# Fitting a Minibinder to a Phycobilisome Protein

A tryptophan on the target offers its broad ring to the binder's first residues, in a helical site that mixes nonpolar patches with charged side chains. The target is a phycobilisome protein from Cyanophyceae, and the binder is a 72-residue minibinder.

Target sequence: MNPMMLTTLNTAEQRYLEQSEQQQLWQSFQGMTSRLAVYEQLRTQEAQIFRPVARQIPASDQTPVMAALCDWVGALRGAALAMVLDDPELFNQRVGQWLQARPASPLHPTLGQLLQAQLKTVLGAQGWPLLAPFWEQAHRCLCNPRVAEARR

Starting binder: FDEVLRSAFEYVARIVERVKRVLRRLGLADTPEGKELIRLMDKAARNAGRFLLSPEDAEEAFRTGEWVYAPD

The two are predicted to dock like this:
Amino acid sequence: MNPMMLTTLNTAEQRYLEQSEQQQLWQSFQGMTSRLAVYEQLRTQEAQIFRPVARQIPASDQTPVMAALCDWVGALRGAALAMVLDDPELFNQRVGQWLQARPASPLHPTLGQLLQAQLKTVLGAQGWPLLAPFWEQAHRCLCNPRVAEARR
Amino acid sequence: FDEVLRSAFEYVARIVERVKRVLRRLGLADTPEGKELIRLMDKAARNAGRFLLSPEDAEEAFRTGEWVYAPD
Repeated sequence: MNPMMLTTLNTAEQRYLEQSEQQQLWQSFQGMTSRLAVYEQLRTQEAQIFRPVARQIPASDQTPVMAALCDWVGALRGAALAMVLDDPELFNQRVGQWLQARPASPLHPTLGQLLQAQLKTVLGAQGWPLLAPFWEQAHRCLCNPRVAEARR
Repeated sequence: FDEVLRSAFEYVARIVERVKRVLRRLGLADTPEGKELIRLMDKAARNAGRFLLSPEDAEEAFRTGEWVYAPD
């Protein structure tokens, strides 16, 4: 879908579109409206997503928790940008490699699951499905063993 | 980190500007749906740099409990 949106956008800039092409482009633009609404929601409600999760972790040493949460802030913001364009390659090319290079943390899986629960609550049944593919991509980048294998 | 997110945002912003130009060329910017899309695009673009909160700023937000975005 994302590559087709960019292809059709490029075509529209260069020539008149056929009726089917115009309708496809228009449908893609209308889908973008929903994604931009979720993007605005994520931007304005980031504290409602992260603060409850940060408060659930015992406080004896907060340094590893803060470092892992900063990784997840980057992951969420990168996933949100990729969601706007419906473009998983934007995530892979610009954000995913950086996330995979982060030192592995035993906190990444637990924080990721807690953050996902907050995201579902904040975004609801209408918004969560739009973010979900990109969030799952970010989760794989931080929580899968590729980071442990990259540079031992 | 901050540079990676800034680069991604700038790419998205360029694509968004192209979409706005095409909407106007096709006469779709005057439809209710086109107006809403442009409104959301303009709102997102006005906050350039707000996603570029540094790791230090995020750490401060976690420490204090005061979670704020950087101003424009």

All structures and outcomes here are computed rather than measured, so real binding may differ. Each design is compared with the parent, the best binder so far. Swapped residues belong to the binder, and the partners they touch belong to the target.

## 1. Ile15Phe, Arg63Ile, Tyr69Glu

Problem: Ile15 rests on Leu85, Arg63 grazes Met66, and Tyr69 lies against Arg43, hydrogen-bonding to its backbone. What follows from Ile15Phe, Arg63Ile and Tyr69Glu?

Solution: The design ranks worse, and the parent stays. Phe15 adds target Met1, Met5, Leu9 and Met32, but Ile63 and Glu69 have no lasting partners. Losing the tyrosine's contacts may outweigh the new packing.

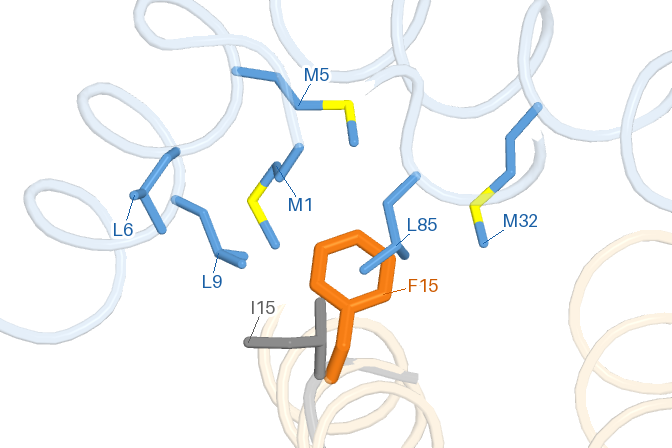
Ile15Phe near target Met5, Leu9, Met32 and Leu85, with the old side chain gray, the new one orange and target residues blue. In every panel, a dashed line is a polar contact in that particular model; a bond that most other predictions lack is treated as absent in the text.

## 2. Leu5Tyr, Val12Ile, Leu40Trp

Problem: In helix 1, Leu5 touches Arg77, and Val12 touches Leu81 and Leu85. In helix 2, Leu40 meets Thr33 and Leu36. How does enlarging them with Leu5Tyr, Val12Ile and Leu40Trp fare?

Solution: Predicted affinity decreases sharply. Tyr5 adds Leu81 and Trp40 adds Ala37 and Glu40, but Ile12 loses Leu81, and helix 1 sheds packing against target Arg94 and Trp98. The bulk may keep the helices from seating properly.

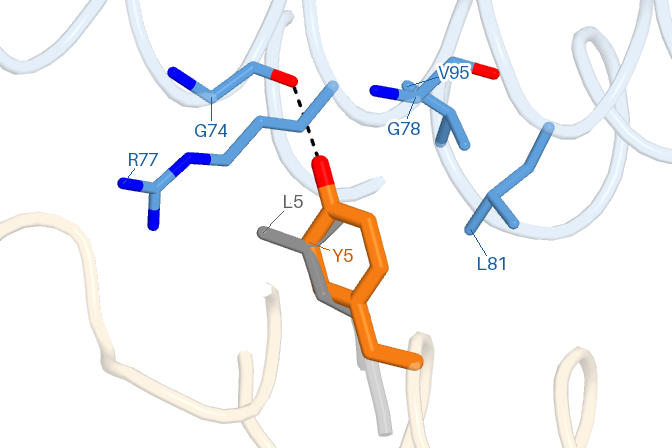
Leu5Tyr beside target Arg77 and Leu81.

## 3. Phe1Met, Ala58Val

Problem: The terminal Phe1 lies on Gly74 and Trp98, while Ala58 in helix 3 just reaches Cys70. What do Phe1Met and Ala58Val bring?

Solution: The predicted effect is positive, and this design becomes the parent. Binder Met1 keeps Trp98, and Val58 settles against Cys70 and Val73. Valine plausibly fills nonpolar space that alanine leaves open, though either swap could be responsible.

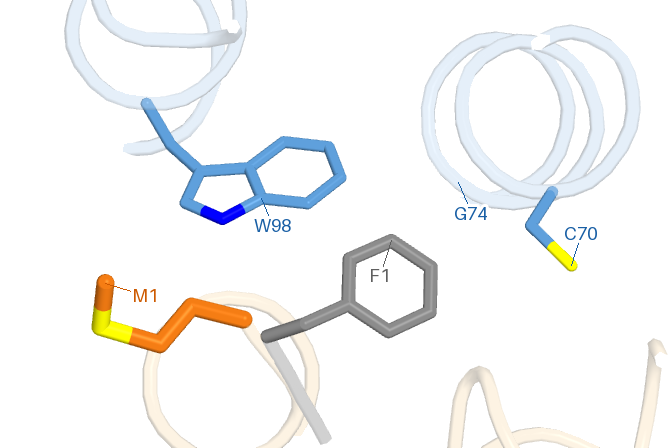
Phe1Met with target Cys70, Gly74 and Trp98.

## 4. Leu23Tyr, Arg50Thr

Problem: Leu23 in helix 1 sits against the rings of Trp26 and Phe29, and Arg50 in helix 2 brushes Arg77. Where do Leu23Tyr and Arg50Thr place the design?

Solution: It scores below the parent. Tyr23 keeps only Phe29, Thr50 makes faint contacts, and binder Leu37 loses Phe29. Tyrosine may fit this aromatic patch poorly, although removing the arginine could also matter.

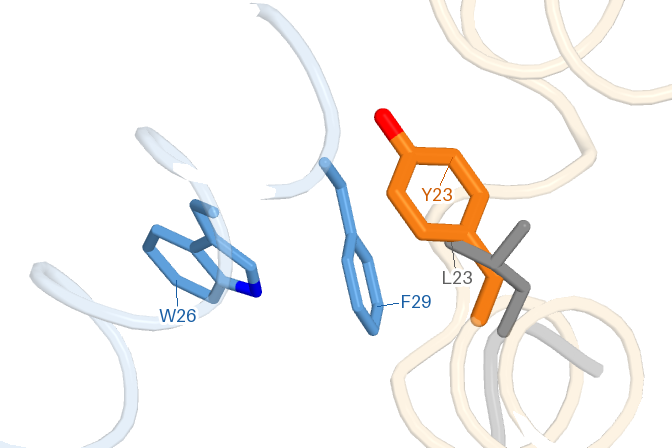
Leu23Tyr next to target Trp26 and Phe29.

## 5. Leu40Gln, Met41Phe

Problem: On helix 2, Leu40 covers Thr33, Leu36 and Ala37, while Met41 skims Met32 and Leu36. What happens with Leu40Gln and Met41Phe?

Solution: The design ranks far worse. Phe41 presses on Met32 and Leu36, but Gln40 hardly reaches the target, and binder Leu37 loses Thr33. Since designs with tryptophan and glutamine both fall steeply, position 40 may need a medium-sized nonpolar side chain.

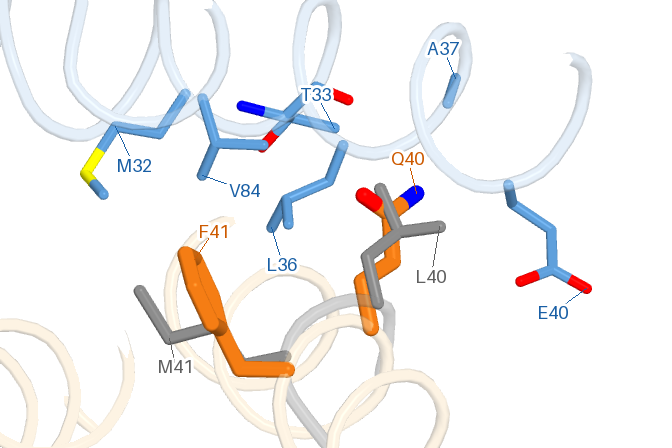
Leu40Gln and Met41Phe facing target Met32, Thr33 and Leu36.

## 6. Met1Phe, Phe51Tyr

Problem: Binder Met1 touches Trp98. Phe51 in helix 2 contacts Tyr39 and Arg77, with a backbone hydrogen bond to the latter. How do Met1Phe and Phe51Tyr compare?

Solution: The predicted effect is negative. Yet Phe1 adds Cys70 and Gly74, and Tyr51 adds Arg43 and a hydrogen bond to Glu46. These contacts do not explain the decline.

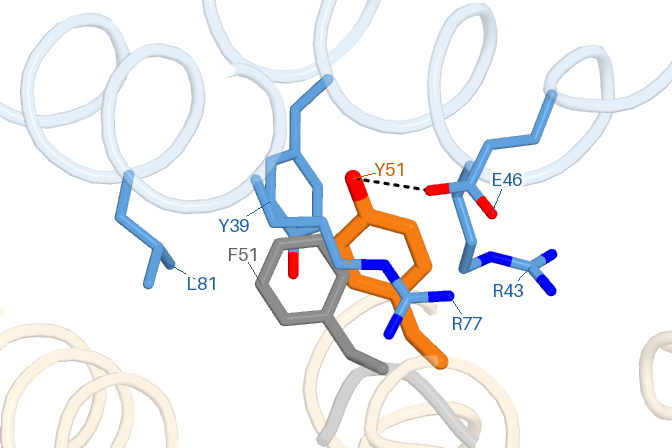
Phe51Tyr among target Tyr39, Arg43, Glu46 and Arg77.

## 7. Val16Phe, Pro55Arg, Phe62Leu

Problem: Val16 in helix 1 has no regular partner. In helix 3, Pro55 grazes Cys70, and Phe62 meets Phe50, Ala54, Met66 and Leu69. What comes of Val16Phe, Pro55Arg and Phe62Leu?

Solution: Predicted affinity increases, and all three swaps enter the parent. Phe16 reaches Met32, Leu36 and Val84, Leu62 fits against Phe50, Leu69 and Cys70, and Arg55 touches only lightly. The new nonpolar packing at position 16 is a likely contributor, but it is not tested alone.

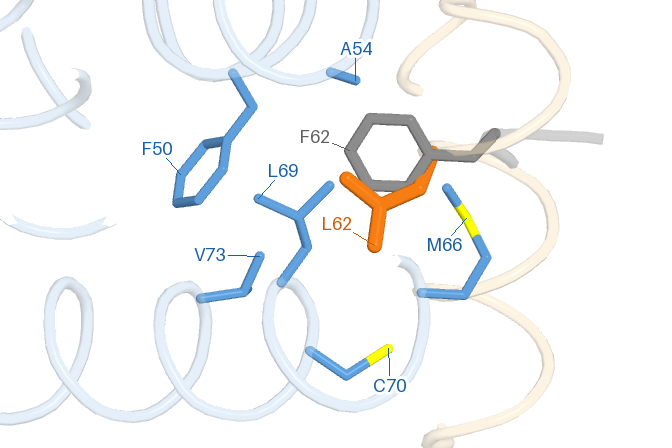
Phe62Leu near target Phe50, Met66, Leu69 and Cys70.

## 8. Asn47Met, Phe51Gln

Problem: Along helix 2, Asn47 leans on Arg43, and Phe51 on Tyr39 and Arg77. What if Asn47Met and Phe51Gln exchange their polar and nonpolar characters?

Solution: The design ranks about level with the parent, which stays. Met47 adds Glu40, while Gln51 trades the ring's partners for packing and a hydrogen bond with Arg43. Gains and losses may cancel.

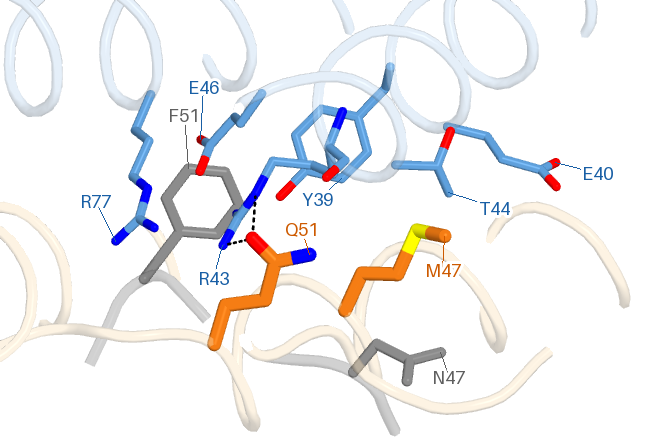
Phe51Gln and Asn47Met near target Glu40, Arg43 and Arg77, with the old binder laid onto the new pose.

## 9. Ser7Glu, Asn47Met

Problem: Ser7 in helix 1 hydrogen-bonds to Arg94, and Asn47 touches Arg43. What does Ser7Glu do alongside Asn47Met?

Solution: Predicted affinity is essentially unchanged. Glu7 forms a salt bridge with Arg94, and Met47 adds Glu40 and a backbone hydrogen bond to Arg43. Binder Ala8 and Tyr11 lose their packing against Arg94, perhaps offsetting those gains.

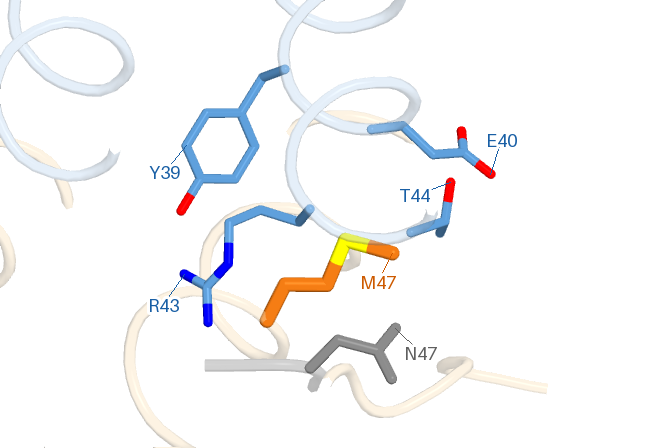
Asn47Met beside target Glu40 and Arg43.

## 10. Phe9Leu, Phe51Gln, Leu53Trp

Problem: Phe9 in helix 1 rests on Leu81, Phe51 meets Tyr39 and Arg77, and the loop residue Leu53 lacks a stable contact. How do Phe9Leu, Phe51Gln and Leu53Trp fare?

Solution: The predicted effect is roughly neutral. Leu9 keeps Leu81, Gln51 lies along Arg43 and Arg77, and Trp53 only brushes Arg77. Leucine appears to do much of the ring's job at position 9.

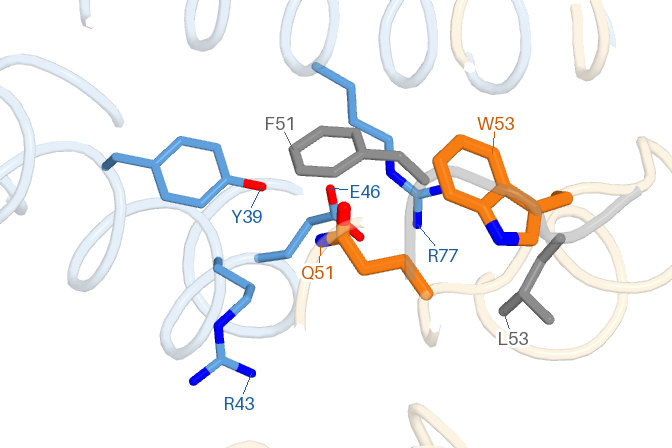
Phe51Gln and Leu53Trp near target Arg43 and Arg77, with the old binder overlaid on the new pose.

## 11. Val22Ala, Asn47Met

Problem: Val22 in helix 1 nestles among Leu9, Ala12 and Phe29, and Asn47 contacts Arg43. What results from Val22Ala with Asn47Met?

Solution: The design scores about even with the parent. Ala22 retains only Phe29, while Met47 again adds Glu40 and the backbone bond to Arg43. Either valine's extra contacts matter little or methionine compensates.

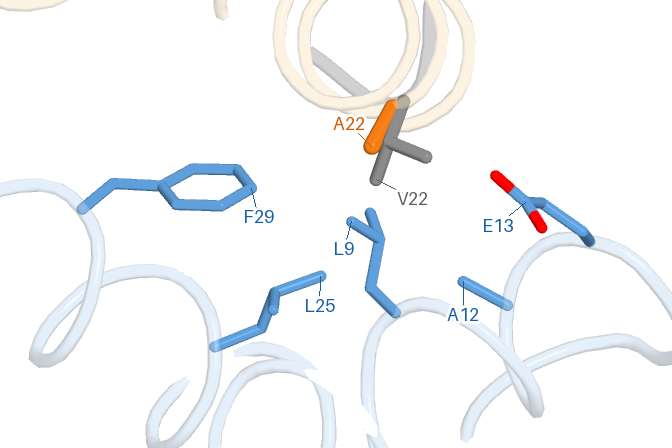
Val22Ala among target Leu9, Ala12 and Phe29.

## 12. Val22Ala, Phe51Gln

Problem: The parent still has Val22 on Leu9, Ala12 and Phe29, and Phe51 on Tyr39 and Arg77. What if Val22Ala comes with Phe51Gln instead?

Solution: Predicted affinity again holds about steady. Ala22 keeps just Phe29, and Gln51 just Arg77. With no Met47 to compensate, the simplest reading is that both positions are tolerant.

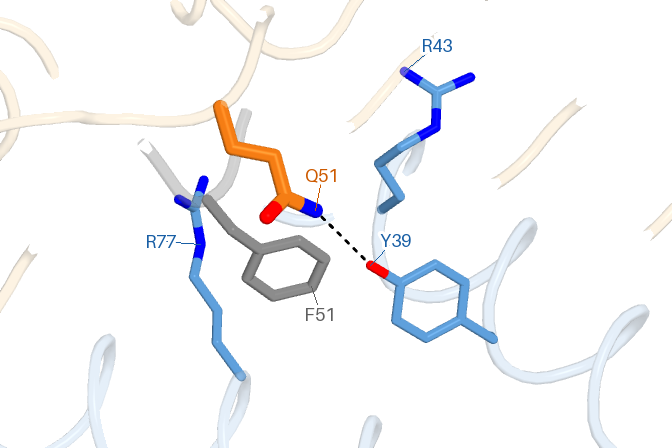
Phe51Gln with target Tyr39, Arg43 and Arg77.

## 13. Met1Phe, Ser7Ala, Leu62Phe

Problem: Binder Met1 now touches Gly74 and Trp98, Ser7 hydrogen-bonds to Arg94, and Leu62 meets Phe50, Leu69 and Cys70. Where do Met1Phe, Ser7Ala and Leu62Phe lead?

Solution: This design scores below the parent. Both rings add Val73, and Phe62 also reaches Met66, but Ala7 cannot make serine's hydrogen bond. That loss, or crowding near target Val73, may be the cost.

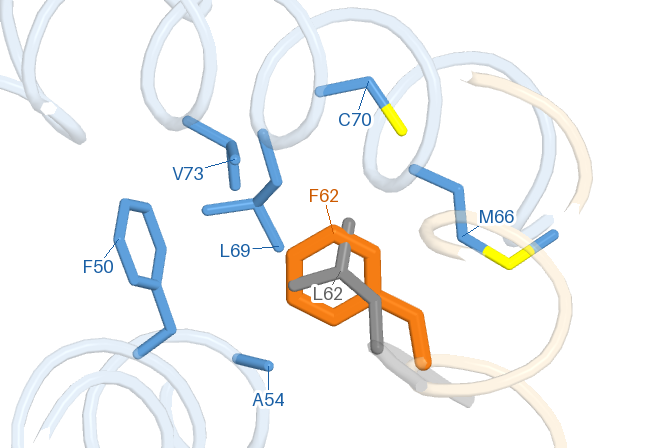
Leu62Phe beside target Phe50, Met66, Leu69, Cys70 and Val73.

## 14. Ile15Pro, Met41Leu

Problem: Ile15, within helix 1, lies on Leu85, and Met41 lightly touches Met32 and Leu36. What do Ile15Pro and Met41Leu do?

Solution: The ranking hardly moves. Pro15 contacts target Met1 instead, and Leu41 sits more firmly on Met32 and Leu36. Proline usually strains a helix, so better packing elsewhere may be masking a penalty.

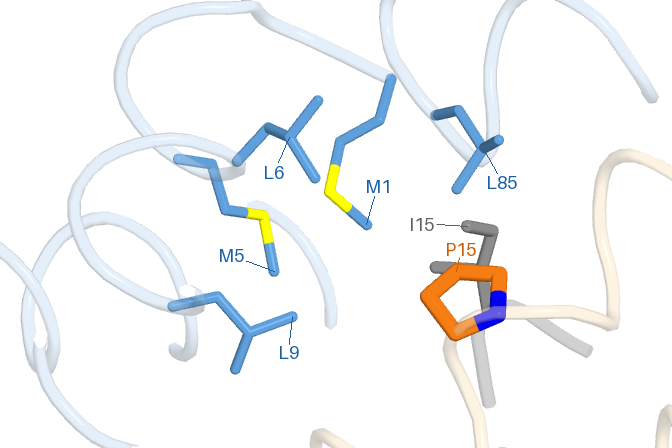
Ile15Pro near target Met1, Leu9 and Leu85.

## 15. Arg50Lys, Tyr69Ser

Problem: Arg50 now forms a salt bridge with Glu46 and hydrogen-bonds to the backbone of Arg43, close to the positive charges of Arg43 and Arg77. Tyr69, in the last loop, grazes Arg43 and Thr44. How do Arg50Lys and Tyr69Ser compare?

Solution: The predicted effect is about nil. Lys50 keeps only a backbone hydrogen bond to Arg77, and Ser69 skims Arg43. Relief from charge repulsion may balance the lost attractions.

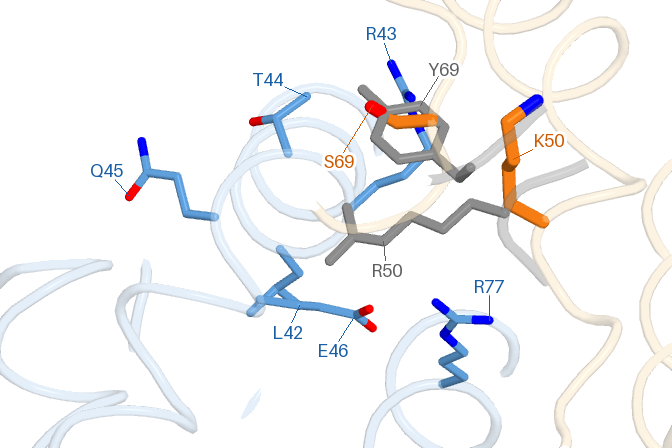
Arg50Lys and Tyr69Ser around target Arg43, Glu46 and Arg77.

## 16. Leu26Ile, Glu59Gln

Problem: Leu26 in helix 1 brushes Gln22 and Leu25, and Glu59 in helix 3 rests on Cys70. What follows from Leu26Ile and Glu59Gln?

Solution: The design ranks alongside the parent. Ile26 settles against Gln22, while Gln59 leaves Cys70 and just reaches Ala67. Glu59 has no salt bridge to the target, which may be why its charge seems dispensable.

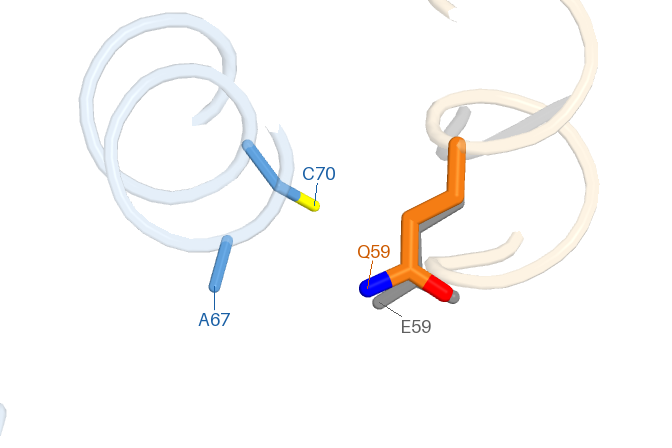
Glu59Gln next to target Ala67 and Cys70.

## 17. Phe9Ser, Leu37Thr

Problem: Phe9 covers Leu81, and Leu37 in helix 2 spans Phe29, Met32 and Thr33. What happens when Phe9Ser and Leu37Thr introduce hydroxyl groups?

Solution: Predicted affinity decreases. Ser9 still touches Leu81, but Thr37 exchanges leucine's packing for a hydrogen bond to Thr33. Binder Val22 and Leu23 also lose Phe29 and Trp26, respectively. The polar bond probably cannot repay the lost nonpolar burial.

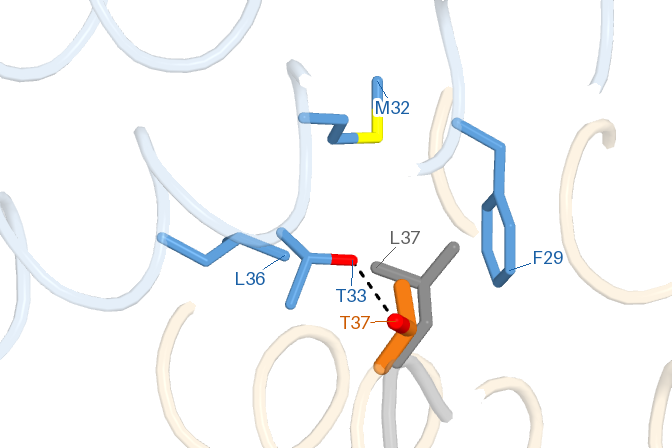
Leu37Thr facing target Phe29, Met32 and Thr33.

## What this target wants

Design 7 is the best overall and ranks far better than the start, with a confidently predicted interface. It carries Phe1Met, Val16Phe, Pro55Arg, Ala58Val and Phe62Leu.

Final binder: MDEVLRSAFEYVARIFERVKRVLRRLGLADTPEGKELIRLMDKAARNAGRFLLSREDVEEALRTGEWVYAPD

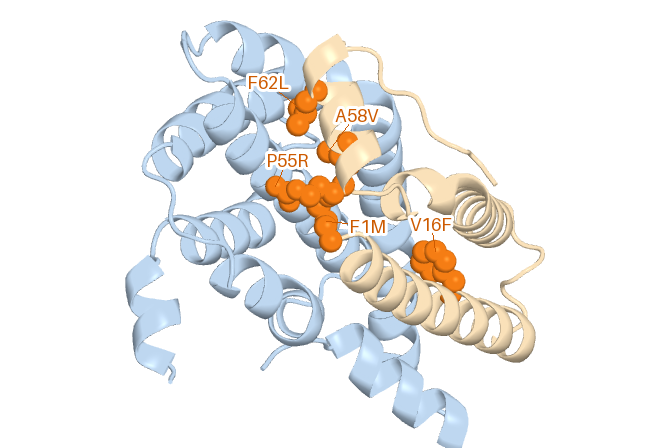
The final complex, with the target pale blue, the binder pale orange and side chains that differ from the start as orange spheres.

The predictions favor nonpolar side chains sized to their patches. Binder Phe16, Leu23, Leu37 and Leu40 cover the target surface around Trp26, Phe29, Met32 and Leu36, and binder Phe9, Tyr11 and Val12 cover Leu81 and Leu85. Binder Val58 and Leu62 meet the patch around Cys70, while binder Met1 rests on Trp98. Binder position 7 seems to prefer a polar partner for target Arg94.

Binder positions 22, 47, 51 and 59 accept some change without predicted gain. The predictions disfavor designs with polar residues at 37 or 40, tyrosine at 5, 23 or 51, tryptophan at 40, or phenylalanine at 1 or 62. Because the swaps come in groups, each preference is an inference, but together they suggest that covering nonpolar surface without crowding it counts for more than simply adding contacts.